Client: The target is the pyrin domain-containing protein of Salvator merianae: MKAPATWLRLCVSMAPLEEKELEKFTRRLRDLPVQQGSERIPGAQLQRATAGETSGLLLCYYGEDYAVQVAEGTLRAAGCALQADWLRQTNSGLQKLGQ

The starting antibody Fv, numbered sequentially along each chain, is: VH: EVQLVESGPSLVKPSQTLSLTCSVTGDSSIRDVWNWIRKFPGNKLEFMGYILYRGDTYYKPSLKSRISITRDTSKNQYFLQLNSVTAEDTATYYCARIGFSPRSDFQAMDYWGQGTSVTVSS VL: DIQMTQTTSSLSASLGDGITISCRASQDVSKYLNWYQQKPDGTVKLLIYYAKRLHSGVPSRFSGSGSGTDYSLTISNLEQEDIATYFCQQSRDPPFTFGGGTKLEIK

The predicted pose of the binder on its target:
Amino acid sequence: MKAPATWLRLCVSMAPLEEKELEKFTRRLRDLPVQQGSERIPGAQLQRATAGETSGLLLCYYGEDYAVQVAEGTLRAAGCALQADWLRQTNSGLQKLGQ
Amino acid sequence: EVQLVESGPSLVKPSQTLSLTCSVTGDSSIRDVWNWIRKFPGNKLEFMGYILYRGDTYYKPSLKSRISITRDTSKNQYFLQLNSVTAEDTATYYCARIGFSPRSDFQAMDYWGQGTSVTVSS
Amino acid sequence: DIQMTQTTSSLSASLGDGITISCRASQDVSKYLNWYQQKPDGTVKLLIYYAKRLHSGVPSRFSGSGSGTDYSLTISNLEQEDIATYFCQQSRDPPFTFGGGTKLEIK
């Protein structure tokens, strides 16, 4: 598994999502514009994906840094602002603590 | 603060299923990660697997065919099943928490249970 | 699986001394390296996380260092209560593997 520490962080950020919210997240993820040079995750792979599977796909297709940005933006687009804020804080806090 | 207590049988016969319970009290979070670890005679520690609040699991590959980790969130309990045990499964079994927060996402096991000793013998 | 190696399986030292325990990973763990203390009664406690960060309540005579594949735990001013086995663990990639442990005795 690519970047498993980031995978776990992504999974944990989605832990408060109910099934309906996760479905909304994956729908928004399919529609979100992607950075130039990145492939879009095929919608078939996102269908009925768990938080763990979705987090793995984010890392596989977008790499560690972009996957986190995409996840934060998609959480906000799905109306999950608290989870998006939490994810943003862990990324910023880790960078600060790393110095 | 959380407290973890492992419970289950201390003796299991070969080929049977070992079943253990981790009972959690205190201020647990839906972001916590619940791990099972065992210590063999000779003091070697082995990470076995974990479960997330939502039920996602990870199993050490060498155990994947025999291990199952489940939970009952209403009782705040986490369960280990290890099938087809042999004498090589004799160990002290621990559950441990990884507490995830914005300032500490380094995946360290900050709370451990006291451990429960299991002997696999005829 | 990332293999964790503690080449010293046991150490004997005097009260008041300092010791250092080494830990090597088979590949880069990017400071996702933790240290645990297991007392003779079997209790396990976290000492150090993320290579050098002291867990709450742990005396400052414990310190960690290292990066990449090479890490160390240093205990200064050894006290009787430090009789224990010390394990490193990588937490970058599951399975979260442990070193073989270093048993510390006070002579």

Consultant: The structures and binding effects discussed here all come from computation, not measurement.

Client: What does heavy P102A, in CDR-H3, do?

Consultant: It reduces predicted binding. The proline rests against target W86 and Q89, and its ring may also brace the loop. The alanine variant has no reliable pose, so that explanation is tentative.

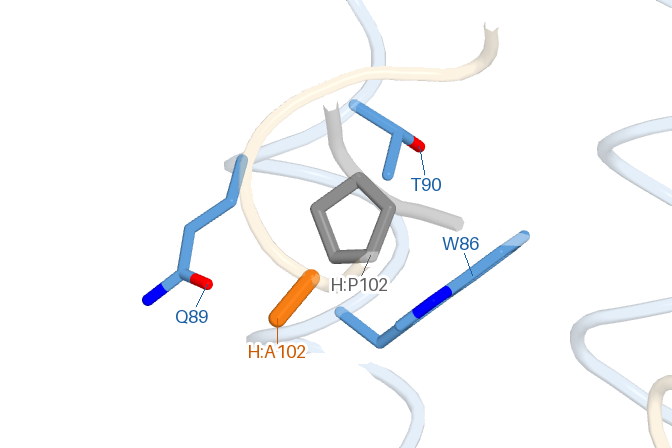
Heavy P102A near target W86, Q89 and T90, with the old side chain gray, the new one orange and the target blue. Dashes in these pictures mark polar contacts in a single prediction; the text goes by what most predictions agree on, which may be fewer bonds.

Client: And light D93H, in CDR-L3?

Consultant: Computed binding goes down. The aspartate only grazes target P4, and the variant cannot be placed with confidence, so the contacts offer little explanation.

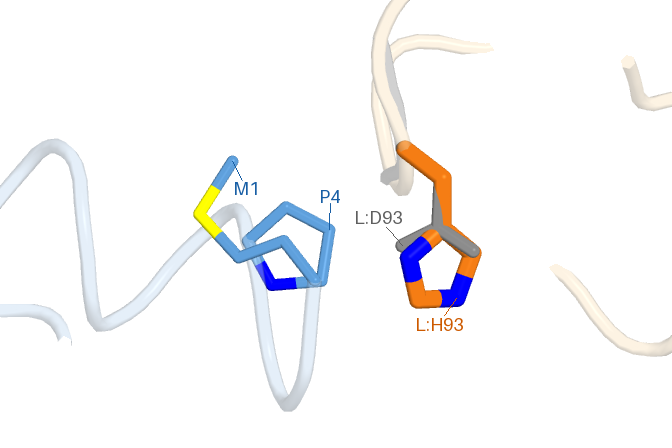
Light D93H, overlaid on the incumbent's pose, near target M1 and P4.

Client: What about heavy F100M, in CDR-H3?

Consultant: It is a better predicted binder and becomes the incumbent. Phenylalanine touches target L8, V12 and W86; methionine keeps the latter two, while heavy D56 gains a hydrogen bond to the target G52 backbone. A flexible hydrophobic chain may let the interface settle differently.

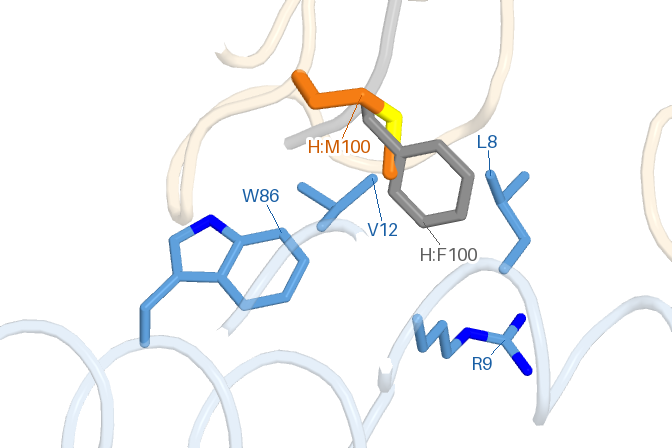
Heavy F100M with target L8, R9, V12 and W86.

Client: How does heavy R54H/D105R with light Y50N fare?

Consultant: Predicted affinity is much lower, with no dependable pose. In the incumbent, heavy R54 hydrogen-bonds to the backbone of target A15 and L17, heavy D105 lies against target T90, and light Y50 has no lasting contact. Histidine may lack arginine's reach, but the swaps cannot be judged separately.

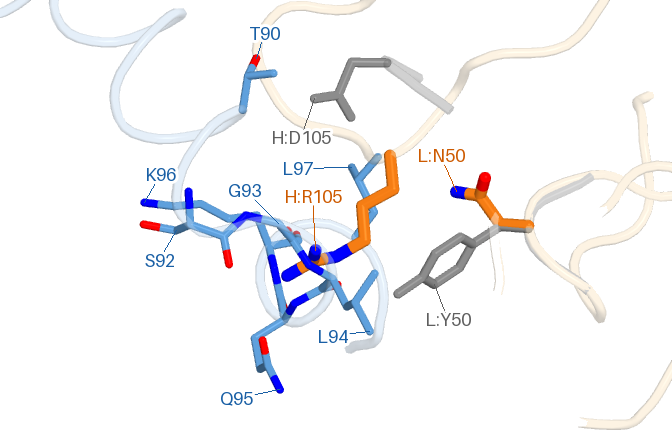
Heavy D105R and light Y50N, overlaid on the incumbent's pose, near target T90, L94 and L97.

Client: What happens with light P94S, in CDR-L3?

Consultant: Predicted binding is improved, and the swap is kept. Proline sits against target P4 and A5, whereas serine touches target A3 and forms a backbone-to-backbone hydrogen bond with it. Removing the ring frees a backbone NH, which may allow this pairing. Heavy R54 also gains a salt bridge to target E19 while losing its bond to A15, and heavy Y58 bonds to the target M1 backbone.

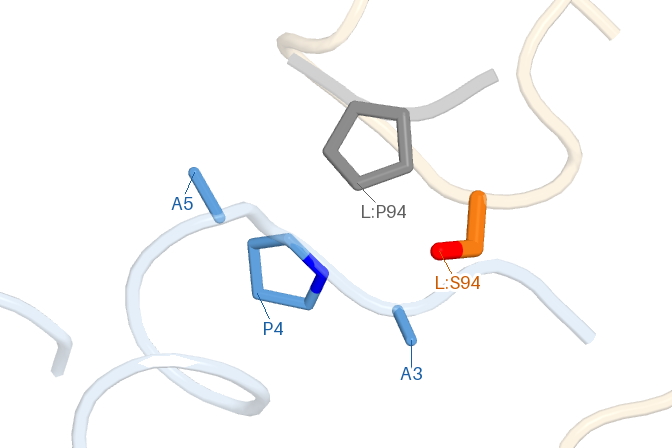
Light P94S with target A3, P4 and A5.

Client: And light D93P, next door?

Consultant: Computed binding falls sharply, and the pose is uncertain. The aspartate only brushes target K2, A3 and P4. Since histidine also does poorly here, its charge or its influence on loop shape may matter more than direct contact.

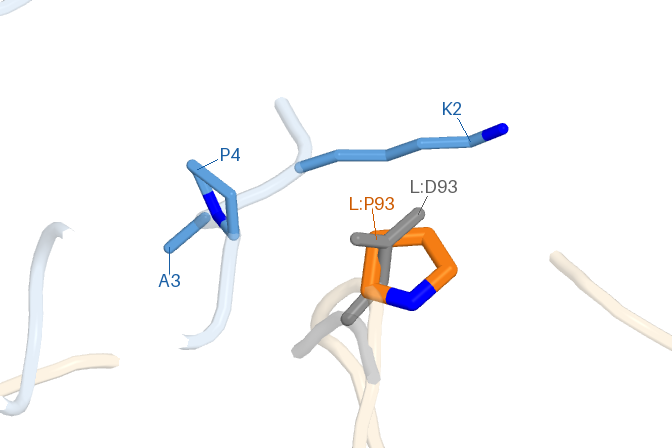
Light D93P, overlaid on the incumbent's pose, near target K2, A3 and P4.

Client: What does light S94T do?

Consultant: It is expected to hurt badly. Threonine touches target P4 and gives up the backbone bond to A3. Heavy Y58 loses target M1 and A3, and heavy R54 loses its salt bridge. Branching so near the backbone may disturb the pairing.

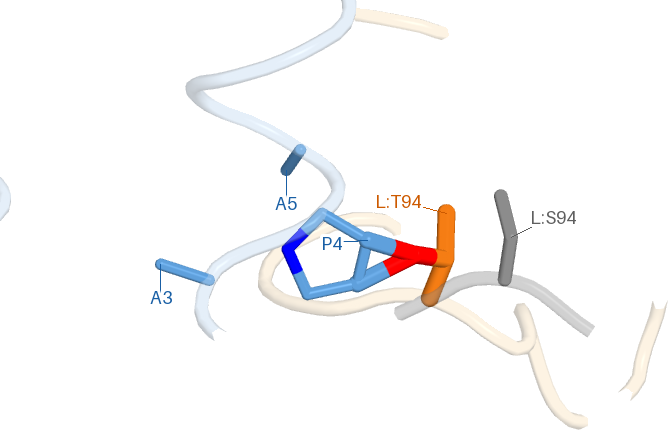
Light S94T with target A3, P4 and A5.

Client: And light S94L?

Consultant: This is a poorer predicted binder. Leucine bonds to the backbone of target M1 instead of A3 and lies against M1 and P4. Heavy Y58 again loses those M1 and A3 contacts, and light R92 loses its backbone bond to target A5. The extra bulk seems to shift the target's N-terminus.

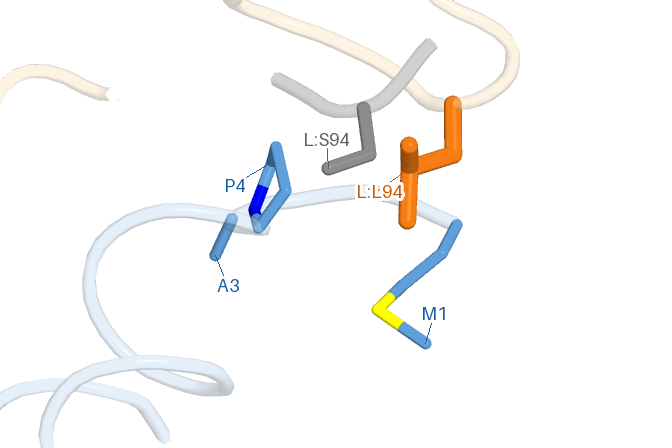
Light S94L with target M1, A3 and P4.

Client: What about heavy Q107E, in CDR-H3?

Consultant: Predicted affinity is lower. Glutamate gains a salt bridge to target R9 but loses glutamine's hydrogen bond to the A5 backbone and its contact with L8. Heavy L52 also leaves target L8, and heavy R54 loses target E19. The new charge pair apparently fails to repay the wider rearrangement.

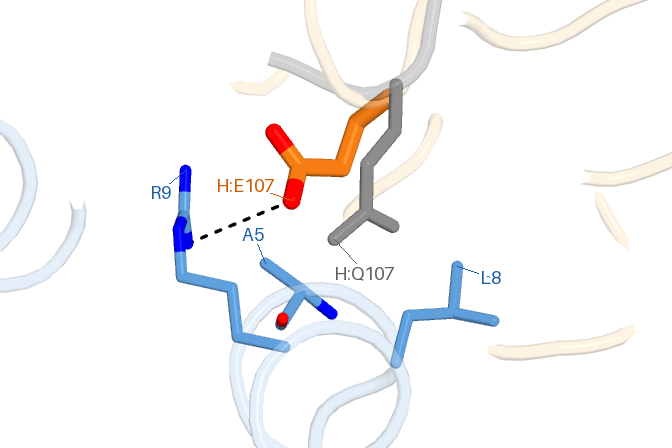
Heavy Q107E with target A5, L8 and R9.

Client: How does heavy R54W, in CDR-H2, fare?

Consultant: Predicted binding is greatly reduced. Tryptophan lies against target A15 and P16, but replaces neither the hydrogen bond to the L17 backbone nor the salt bridge to E19. Heavy D56 also loses contacts with target T50 and G52. This spot seems to want a long, positive hydrogen-bond donor.

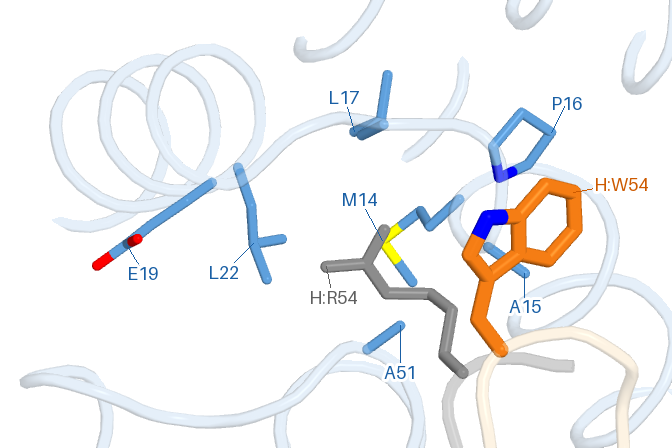
Heavy R54W with target A15, P16, L17 and E19.

Client: And heavy Q107T?

Consultant: Predicted binding is essentially unchanged, so glutamine stays. Threonine still touches target A5, without the hydrogen bond or the L8 contact. New contacts may compensate, including heavy M100 against target R9. Glutamine's bond thus looks dispensable, suggesting that glutamate's problem is its charge.

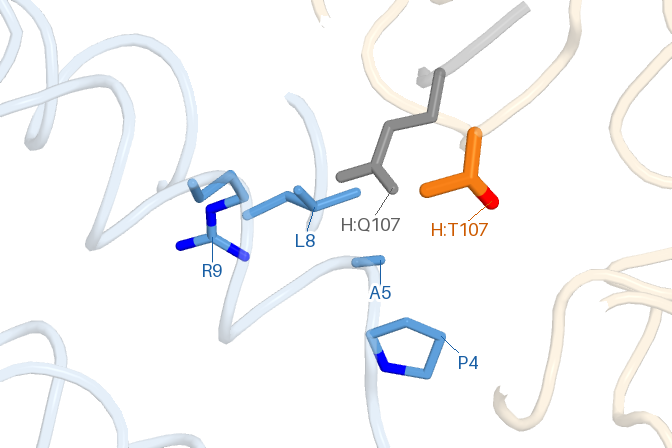
Heavy Q107T with target P4, A5, L8 and R9.

Client: What about heavy R31H/Y50S with light R92Q?

Consultant: It is a far poorer predicted binder, with no trustworthy pose. In the incumbent, heavy R31 lies against target V12, P16 and W86, and heavy Y50 against target W7 and L8. Light R92 pairs with the target A5 backbone and forms a salt bridge to E64. The swaps probably sacrifice packing and a charge pair, though their shares are unknown.

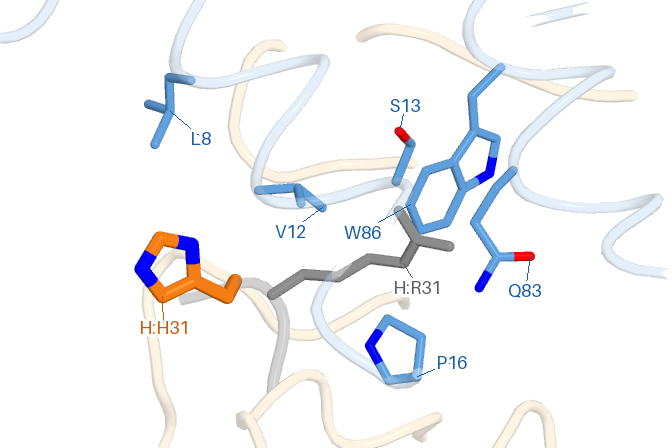
Heavy R31H with target V12, P16 and W86.

Client: What happens with heavy I30R/Y58F/S104D?

Consultant: Computed binding goes up, and all three carry forward. Heavy position 30, in CDR-H1, trades contact with target P16 for a salt bridge to E18. Heavy F58 lacks the hydroxyl that bonds to target M1, but lies along M1, K2 and A3. Heavy position 104 has no persistent contact either way. The charge pair and broader packing are plausible contributors, but neither is isolated.

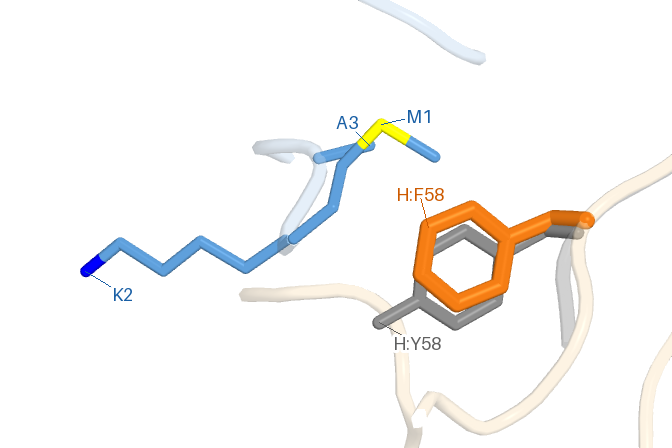
Heavy Y58F with target M1, K2 and A3.

Client: And heavy R54T/D56K with light S94A?

Consultant: Predicted affinity drops steeply, and no pose is convincing. The swaps remove heavy R54, which bonds to target L17 and E19, and reverse the charge of heavy D56, which hydrogen-bonds to target T50 and the G52 backbone. Alanine could in principle keep light S94's backbone bond to target A3, so the heavy swaps are likelier causes, though that is unproven.

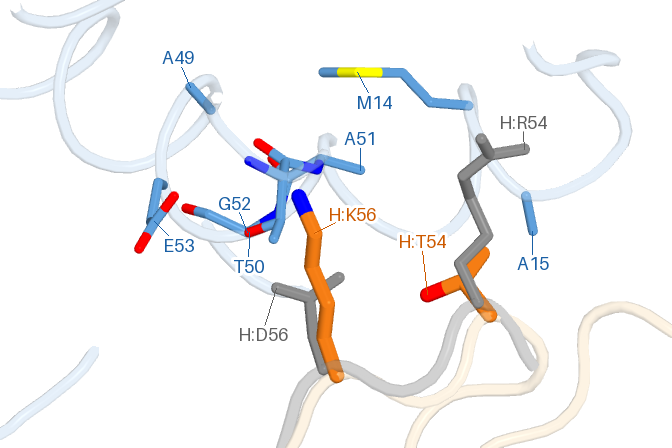
Heavy R54T/D56K, overlaid on the incumbent's pose, near target A15, T50 and G52.

Client: What about the reversal, heavy M100F?

Consultant: Computed binding stays about level, and methionine remains. Both residues touch target V12 and W86, with phenylalanine reaching L8 and methionine R9. Heavy P102 gains a backbone bond to target T90. Methionine's earlier advantage evidently depends on the surrounding sequence.

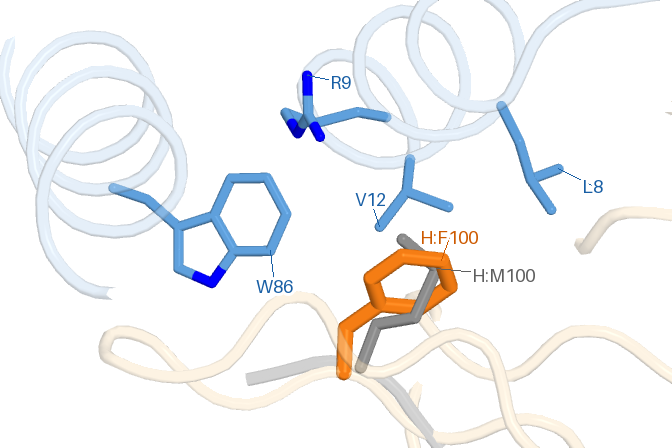
Heavy M100F with target L8, R9, V12 and W86.

Client: What does light Y32M, in CDR-L1, do?

Consultant: It is expected to hurt a great deal. Tyrosine rests on target A5 and hydrogen-bonds to R9. Methionine offers neither the ring nor the hydroxyl, a plausible cause, although its pose is too uncertain to tell.

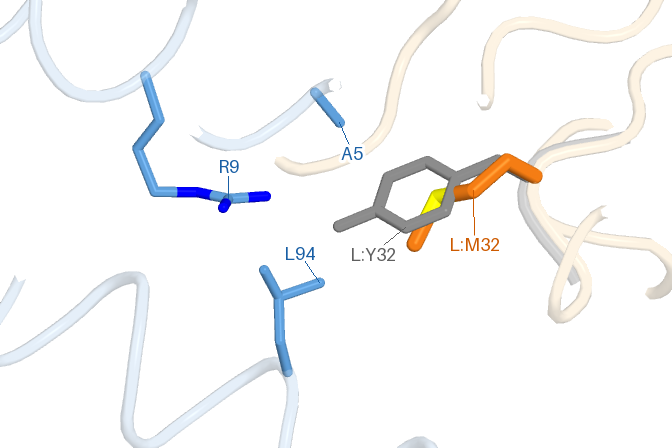
Light Y32M, overlaid on the incumbent's pose, near target A5, R9 and L94.

Client: And light S91I, in CDR-L3?

Consultant: Predicted binding is strongly reduced. Both residues only skim target A5, but heavy Q107 loses its hold on target A5 and L8, despite small gains by light S94 and F96. The larger side chain may crowd neighbouring loops, so the effect is probably indirect.

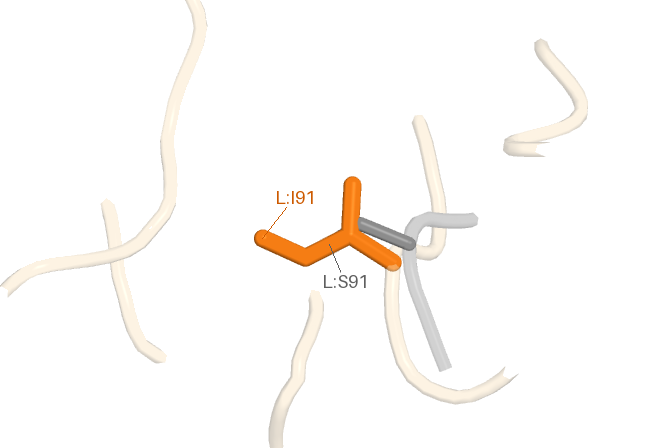
Light S91I, with no target residue close enough to be shown.

Client: Which design is best overall?

Consultant: The one carrying heavy I30R/Y58F/F100M/S104D and light P94S. It is a far better predicted binder than the start, with a confidently modelled interface: VH: EVQLVESGPSLVKPSQTLSLTCSVTGDSSRRDVWNWIRKFPGNKLEFMGYILYRGDTFYKPSLKSRISITRDTSKNQYFLQLNSVTAEDTATYYCARIGMSPRDDFQAMDYWGQGTSVTVSS VL: DIQMTQTTSSLSASLGDGITISCRASQDVSKYLNWYQQKPDGTVKLLIYYAKRLHSGVPSRFSGSGSGTDYSLTISNLEQEDIATYFCQQSRDSPFTFGGGTKLEIK

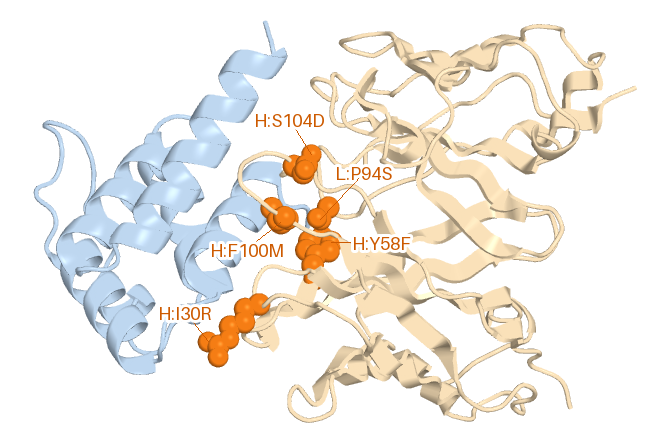
The final complex, with the target pale blue, the binder pale orange and the side chains changed from the start as orange spheres.

Client: What does this target want from a binder?

Consultant: The predictions favor covering its hydrophobic helical face, formed by W7, L8, C11, V12 and W86. Heavy R31, V33, Y50, L52 and P102 do that, along with methionine or phenylalanine at heavy 100.

Around that face, they favor matched polar partners: heavy R54 for target L17 and E19, heavy D56 for target T50 and G52, and light Y32 for target R9. Arginines at heavy 30 and light 92 meet target E18 and E64, though their value is seen only in combined swaps.

At the target's N-terminus, they favor serine at light 94 for backbone pairing, with an aromatic ring at heavy 58 alongside. Heavy 107 accepts neutral, polar glutamine or threonine.

They disfavor larger side chains at light 91 and 94, histidine or proline at light 93, methionine at light 32, tryptophan at heavy 54 and alanine at heavy 102. Glutamate at heavy 107 is also disfavored, a reminder that a new salt bridge need not make a better predicted binder.